Rap1a immunity protein domain-containing protein, from Sphingomonadaceae, presents a site where flexible methionines and leucines lie among charged side chains and exposed backbone. A binder has to cover the greasy surface while accommodating the polar groups around it.

Target sequence: MKVRYIVTIAVFCSASAASASMNAQLFYAKAVALEKKGMGAMLSKDLKPVMNEMKASGAAVKAENEAAKKLGSPLYCPPAKSGSMNSKQLLALFGAIPESRRKTINVQTAWKEILVKKFPC

Starting minibinder, 86 residues: SEEELIERIKLAGEFFRMFADGFSPEEIKASFRLAGRILERAGFSPRIRRRMRRFLARVERGDFDLDDEEDVERLFADFERAFEED

The two are predicted to dock like this:
Amino acid sequence: MKVRYIVTIAVFCSASAASASMNAQLFYAKAVALEKKGMGAMLSKDLKPVMNEMKASGAAVKAENEAAKKLGSPLYCPPAKSGSMNSKQLLALFGAIPESRRKTINVQTAWKEILVKKFPC
Amino acid sequence: SEEELIERIKLAGEFFRMFADGFSPEEIKASFRLAGRILERAGFSPRIRRRMRRFLARVERGDFDLDDEEDVERLFADFERAFEED
């Protein structure tokens, strides 16, 4: 095996260093509670972690799909325009995942599964 | 500090905007009333407090059609503008 392939594999593994993806059930419960608070969310210590998780997981899944597209096998095929899912729709799709599965996967995995199902190629 | 509070308020606004479709017009109004109460107690400058009161008065008198997505987007944009400098 060529050394360059080994280094490339290690770089891919290193690129996933943002491994602090929250448990999907924990995220879902916190996001639902924050949604109910409206602007009152400014008083919740959960606001920043939940917002950070949404941004990080969304970016990670998008990056994974972009890499897969460059290899000719995208994981999902979203609309060409910005007509992506709004957060209300996304949260509803999180809720549609059985609770037992939400307890066993992280937000990044759940987010990817949602997009793969909603936007098949 | 005032900057830290503005940051938290803008973050809460960004979050609430993401889920605004899940709220009735009355829930949106009630949420901004709550924000107004918090802001009055937070010790903002008189200028920011006046701008926020004017914004909230517009919300209460129905200047925004809260069933119209474009007006809801305008509502959140105008909210953020209340915290901008002169």
């Amino acid at each position: 095996m060529k050394v360059r392939y080994i280094v490339t594999i290690a770089v891919f593994c290193s690129a996933s260093a943002a491994s602090a993806s929250m448990n999907a059930q924990l995220f879902y419960a916190k996001a639902v509670a924050l949604e109910k608070k409206g602007m009152g969310a400014m008083l919740s210590k959960d606001l920043k972690p939940v917002m950070n998780e949404m941004k990080a997981s969304g970016a990670a899944v998008k990056a994974e799909n972009e890499a897969a597209k460059k290899l000719g096998s995208p994981l999902y095929c979203p609309p060409a325009k910005s007509g992506s899912m709004n957060s209300k729709q996304l949260l509803a799709l999180f809720g549609a995942i059985p609770e037992s599965r939400r307890k066993t996967i992280n937000v990044q995995t759940a987010w990817k599964e949602i997009l793969v199902k909603k936007f098949p190629c | 500090s005032e900057e830290e509070l503005i940051e938290r308020i803008k973050l809460a606004g960004e979050f609430f905007r993401m889920f605004a479709d899940g709220f009735s017009p009355e829930e949106i109004k009630a949420s901004f009333r709550l924000a107004g109460r918090i802001l009055e107690r937070a010790g903002f400058s008189p200028r920011i407090r006046r701008r926020m009161r004017r914004f909230l008065a517009r919300v209460e008198r129905g200047d925004f059609d809260l069933d119209d997505e474009e007006d809801v987007e305008r509502l959140f944009a105008d909210f953020e503008r209340a915290f901008e400098e002169d």

In the starting model, binder helix 1 lays L11, F15 and M18 against a patch formed by target L34, L47, M51 and M54. Helix 2 joins it in surrounding target M39 and M42. All structures and outcomes here are computed rather than measured, with each effect judged by comparing predicted interfaces.

The first mutant is G13A, in helix 1, where the glycine only grazes target M39. The modelled interface improves, and the mutant becomes the current lead. Alanine rests its methyl group against M39, probably filling a small gap. It also favors a helix more than glycine does, which may contribute.

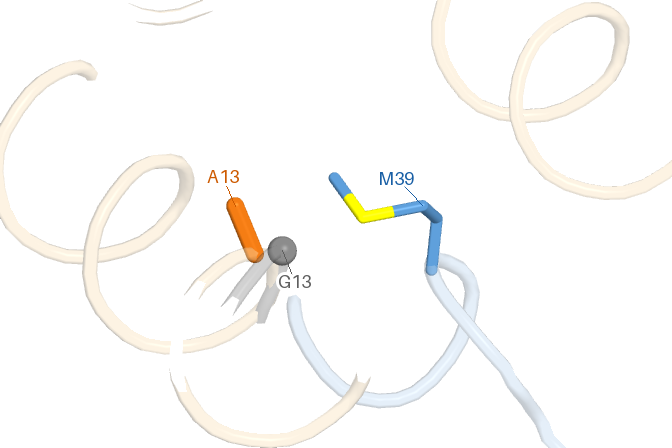
G13A beside target M39, with the old side chain in gray, the new one in orange and target residues in blue. In every panel, a dashed line is a polar contact in that particular model; the description keeps to bonds found in a majority of the models.

F15Y/S31R changes both helices. Binder F15 sits against target L34, E35, L47, M51 and M54, while S31 in helix 2 hydrogen-bonds to the backbone of target M39. Predicted affinity falls, and the pair is dropped. Y15 keeps the ring's contacts and adds a hydrogen bond to the backbone of target A31, but R31 loses the serine's bond and only skims the surface. Binder A12 gains contact with target M39, and binder F16 loses target G38. The missing backbone bond is a plausible cause, though the mutations are not separated here.

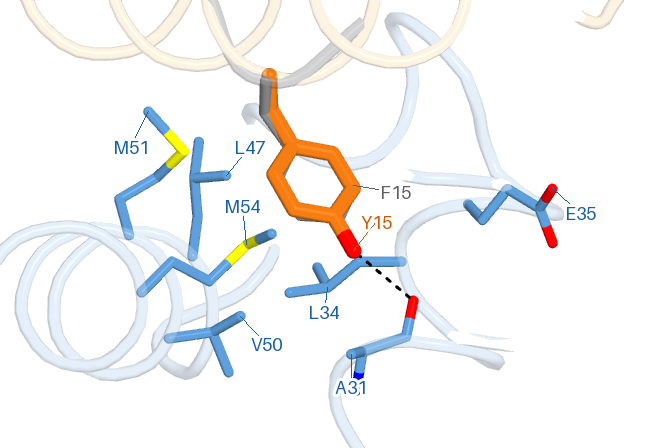
F15Y among target A31, L34, E35, L47, M51 and M54.

S31M replaces the same serine, with its bond to the target M39 backbone, and changes nothing else. It scores far below the current lead. The prediction cannot place this binder reliably, so new contacts cannot be read. A methionine side chain has no hydrogen-bond donor, which suggests that the polar link matters.

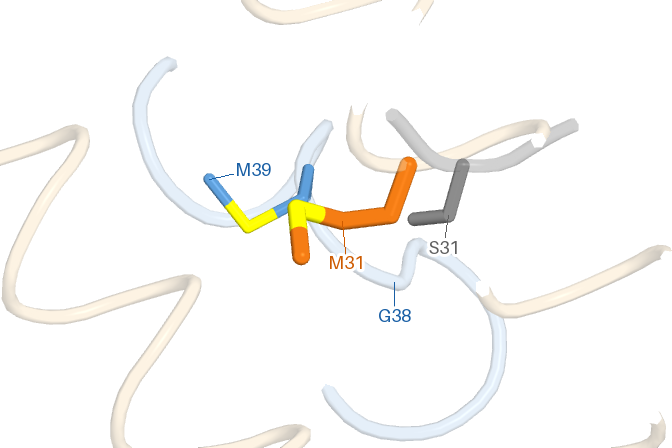
S31M laid onto the earlier design's pose, near target G38 and M39.

A12P/G22R alters two positions in helix 1: A12 lies against target M42, and G22 just brushes target K88. Predicted binding is much weaker, and neither mutation is kept. No dependable bound arrangement emerges. Proline lacks the amide hydrogen that a helix needs and may distort this stretch, although a contribution from arginine cannot be excluded.

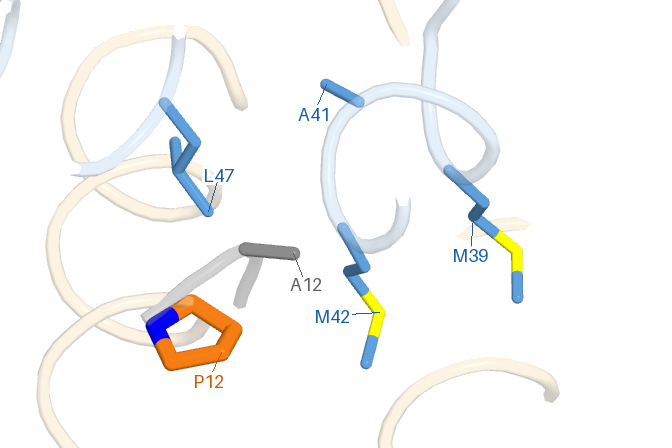
A12P with target M39, A41, M42 and L47.

In M18G/S31Q, the outgoing helix 1 methionine touches target M51 and M54, and the serine bonds to the target M39 backbone. Predicted affinity rises, so both mutations join G13A in the current lead. G18 forms a backbone-to-backbone hydrogen bond with target S87. Q31 preserves the bond to M39 and also leans on target G38, while binder D21 loses contact with target N86. Removing the methionine side chain may let the backbones approach, and glutamine can donate a hydrogen bond as serine does. Either mutation, or both, could account for the gain.

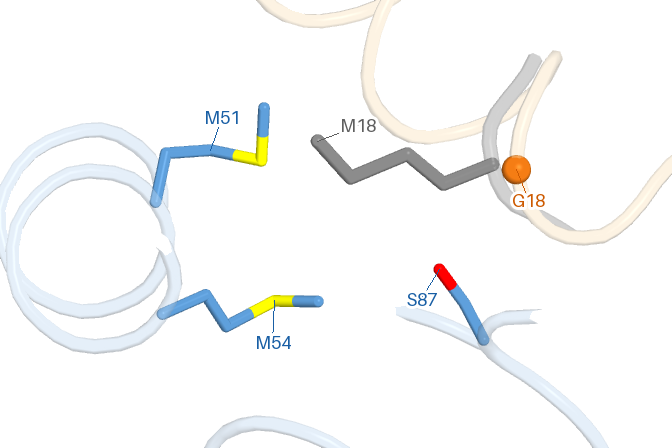
M18G with target M51, M54 and S87.

F15V puts a short, branched side chain in place of the ring that now contacts target L34, E35, L47 and M51. The modelled interface deteriorates sharply. Valine reaches only M51, and both the salt bridge from binder E14 to target K55 and the bond from binder G18 to target S87 disappear. The ring seems to hold the surrounding helix in position as well as covering the patch.

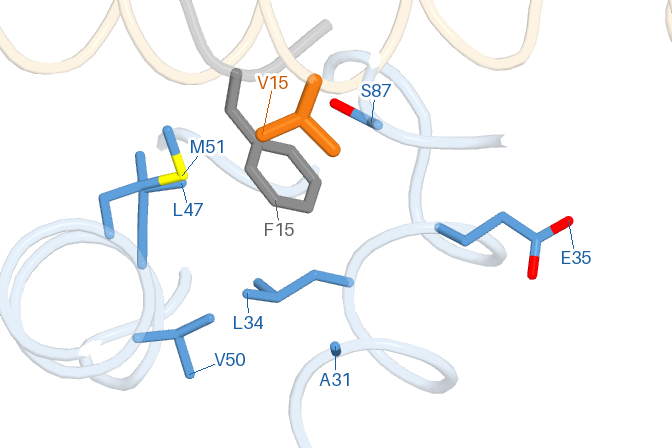
F15V facing target L34, E35, L47, M51 and S87.

L11I/F19Y makes two conservative exchanges in helix 1. L11 touches target L47, K48 and M51, and F19 touches target E35, S87, K88 and L91. The pair is expected to hurt binding and is set aside. I11 no longer reaches K48, nor Y19 L91. Binder G18 also loses its bond to S87, and binder Q31 its contact with target G38. Altered branching or the added hydroxyl may shift how the helix sits, but their shares are unresolved.

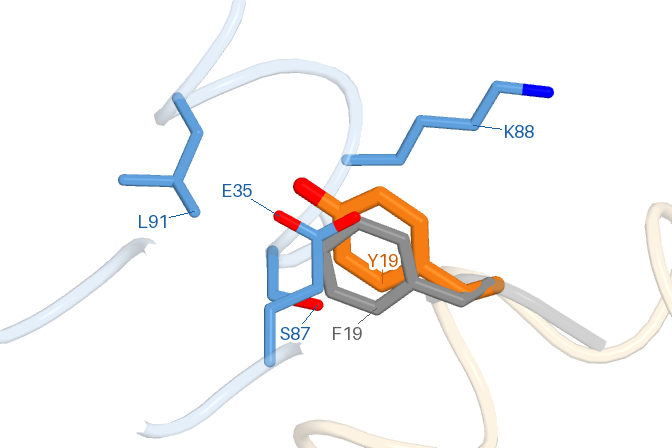
F19Y near target E35, S87, K88 and L91, with the old binder laid onto the new pose.

A13Y introduces an aromatic ring where the alanine methyl meets target M39. Predicted affinity falls steeply, and alanine stays. Despite its size, tyrosine makes only glancing contact with M39. Taken with the glycine result, this suggests a space that fits a methyl group but cannot house a ring.

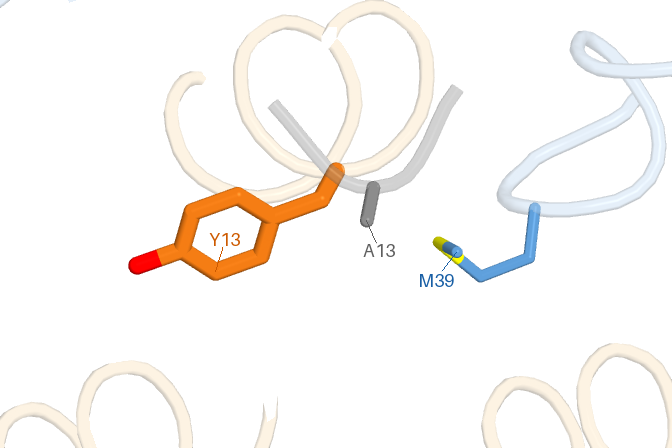
A13Y next to target M39.

F15Y now appears alone, adding a hydroxyl to the ring that lies on target L34, E35, L47 and M51. It scores about level with the current lead, which keeps phenylalanine. Tyrosine retains those contacts, adds target A31 and M54, and hydrogen-bonds to the A31 backbone. The bond may merely repay the cost of taking the hydroxyl out of water. This also points toward S31R as the liability in F15Y/S31R, although the background has changed.

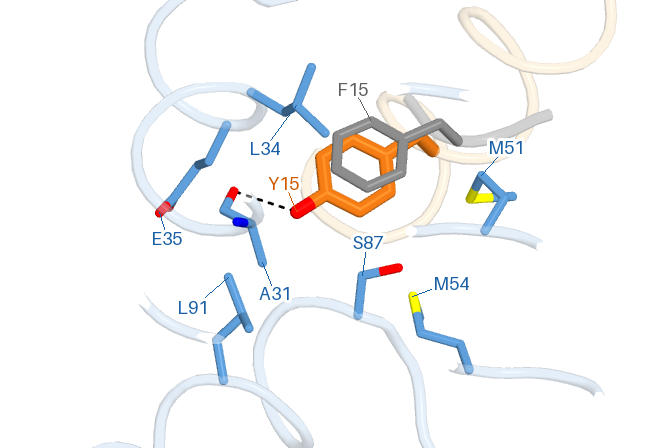
F15Y with target A31, L34, E35, M51 and M54.

A13L/F15P replaces the alanine beside target M39 and the ring over target L34, E35, L47 and M51. The mutant scores far below the current lead, and its placement on the target is too uncertain to interpret. Proline removes the ring and probably disturbs helix 1, while leucine may crowd position 13. Either could be enough.

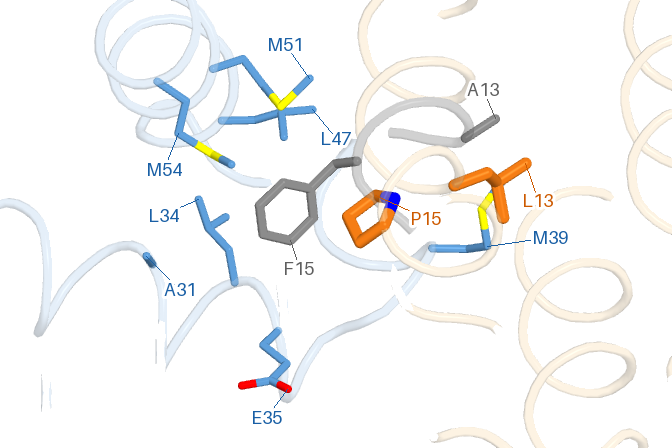
A13L/F15P laid onto the earlier design's pose, with target L34, E35, M39, L47 and M51.

E14L/F15N changes neighbors in helix 1. E14 rests on target M51 and forms a salt bridge with target K55, beside the patch that F15 covers. Predicted binding is weaker, and the current lead stands. L14 keeps the M51 contact but cannot pair with the lysine. N15 hydrogen-bonds to the backbone of target L34 and packs only against target L47. Lost charge pairing and reduced nonpolar cover probably both count. The new bond might be why the drop is milder than with valine.

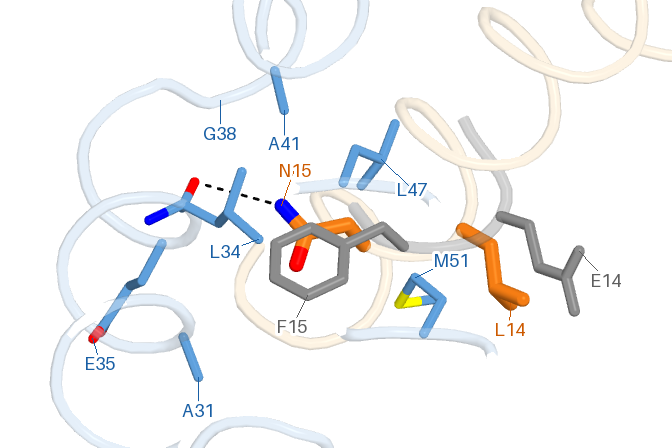
E14L/F15N with target L34, E35, L47 and M51.

R8M removes a helix 1 arginine that hydrogen-bonds to the backbone of target M42. Predicted affinity is essentially unchanged, and arginine is retained. Methionine lies against target M42 and L47, so added nonpolar contact appears to offset the lost bond.

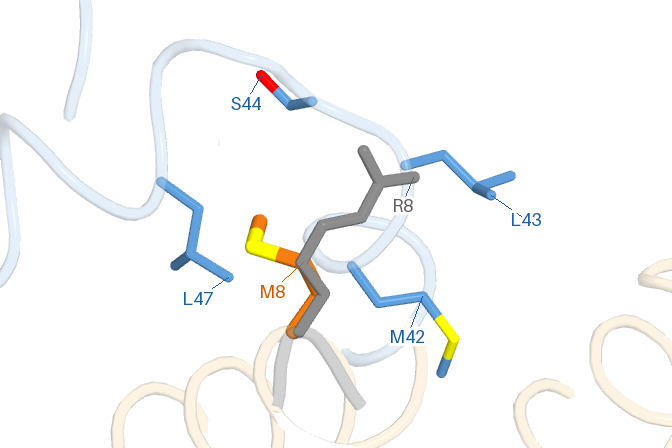
R8M near target M42, L43, S44 and L47.

F19D places a carboxylate where the ring meets target E35, S87, K88 and L91. The modelled interface deteriorates. Aspartate keeps contact only with E35, bringing negative charges close together. Repulsion and the loss of the ring's broad surface are both likely costs.

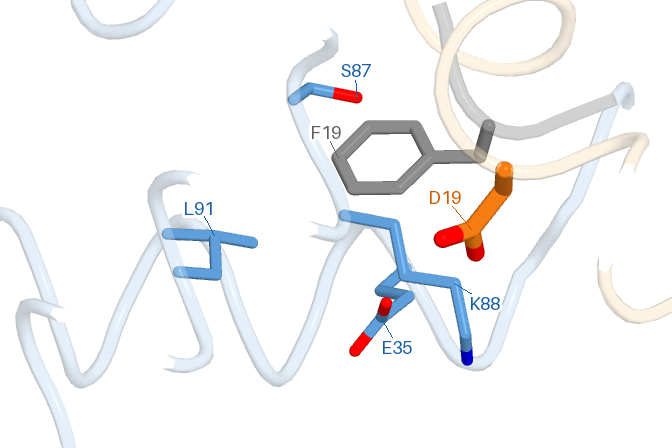
F19D facing target E35, S87, K88 and L91.

L11E brings a charge to the position that touches target L47, K48 and M51. The mutation is expected to hurt, and leucine stays. Glutamate forms a salt bridge with K48 and still touches L47, but gives up M51. An exposed ion pair apparently does not make up for leucine's fit against the nonpolar surface.

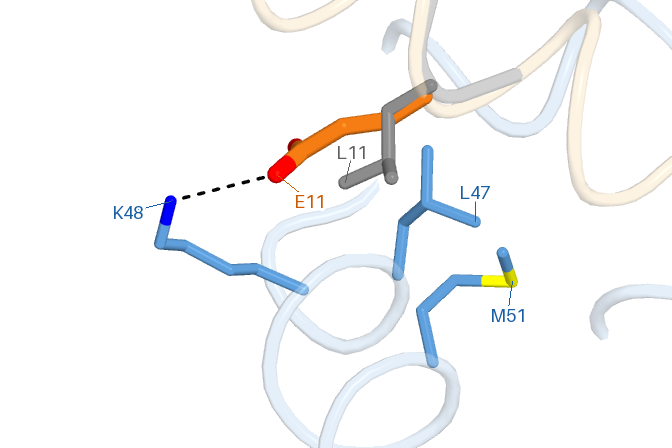
L11E with target L47, K48 and M51.

Q31M exchanges the helix 2 glutamine, which contacts target G38 and bonds to the target M39 backbone, for a nonpolar side chain of similar length. Predicted binding is far weaker. M31 touches M39 without a hydrogen bond, and the link from binder G18 to target S87 is lost too. Methionine has now fared badly in place of both serine and glutamine, which supports a need for the backbone bond.

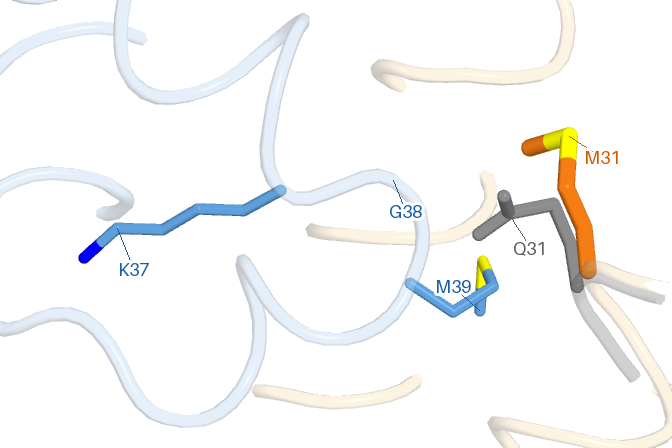
Q31M beside target K37, G38 and M39.

E7D shortens a helix 1 side chain that forms a salt bridge with target K48. The mutant scores about the same as the current lead and is not carried forward. Aspartate has no persistent contact with the target, and binder Q31 slips off target G38. The bridge probably contributes little, as is common where water competes for the charges.

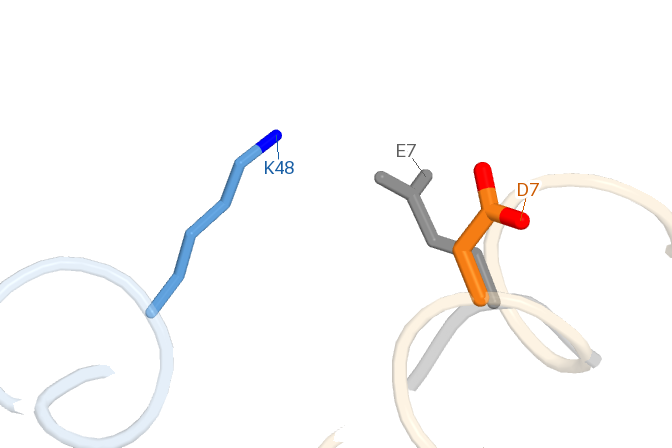
E7D and target K48.

E14S trims the glutamate that lies on target M51 and pairs with target K55. Predicted affinity falls, so glutamate remains. Serine hardly reaches M51 and makes no salt bridge. Binder E14 seems to matter more than E7, perhaps because it combines charge pairing with cover for the central methionine.

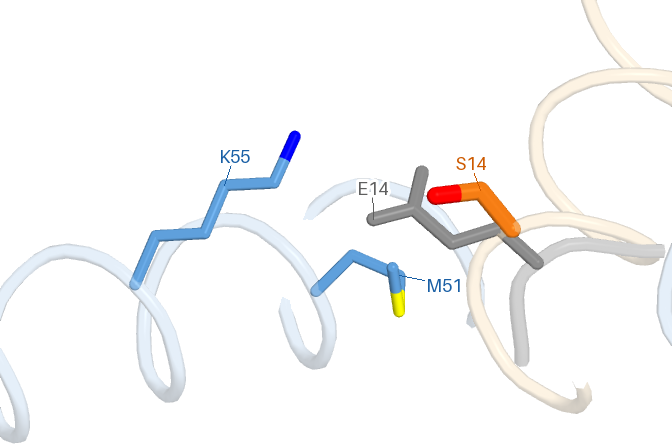
E14S with target M51 and K55.

I9A reduces a helix 1 side chain that rests against target M42. The modelled interface improves, and this mutant becomes the current lead. Alanine still touches M42, and binder L39 in helix 2 now reaches it as well, while binder Q31 loses contact with target G38. The smaller residue may let M42 settle between the helices, and alanine's preference for helices could also help.

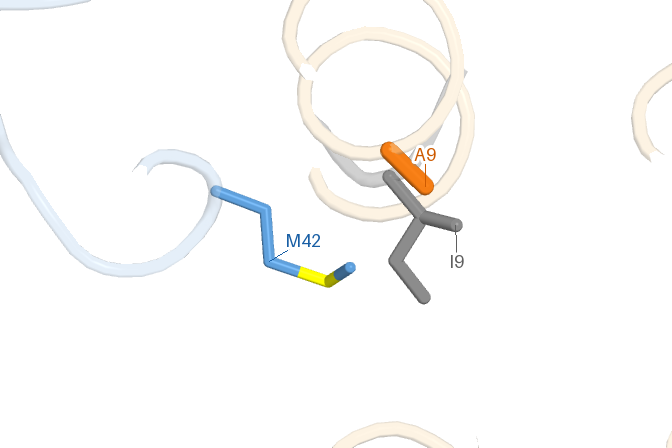
I9A beside target M42.

The best design overall is this last mutant, which carries I9A/G13A/M18G/S31Q. It scores far above the starting design, and its interface is predicted with confidence.

Final sequence: SEEELIERAKLAAEFFRGFADGFSPEEIKAQFRLAGRILERAGFSPRIRRRMRRFLARVERGDFDLDDEEDVERLFADFERAFEED

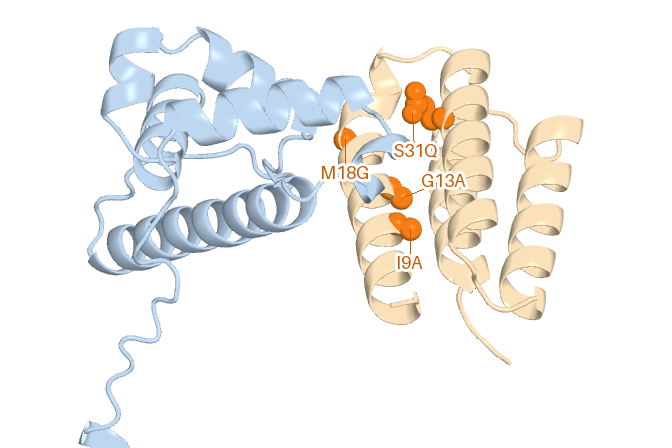
The final complex, with the target in pale blue, the binder in pale orange and side chains that differ from the start as orange spheres.

For this target, the predictions favor a helix with large nonpolar side chains over the central patch. Binder position 15 wants an aromatic ring against target L34, L47 and M51, with phenylalanine and tyrosine about equal. Leucine at 11 and phenylalanine at 19 extend that cover on either side, and glutamate at 14 touches target M51 while pairing with target K55. Binder positions 7 and 8 tolerate the changes tried.

Around target M39 and M42, the predictions favor small residues on helix 1, with alanine at 9, 12 and 13, while binder F16, A35, I38, L39 and F79 complete the enclosure. Position 31 needs a side chain that makes the hydrogen bond to the target M39 backbone, as serine and glutamine do. Glycine at 18, tested only together with Q31, goes with a backbone bond to target S87.

The changes to avoid are a ring at binder position 13, a small side chain at 14 or 15, methionine at 31, and an acid at 11 or at 19, where it faces target E35. Proline within helix 1 and arginine at 31 also look unfavorable, though each appears only in double mutants.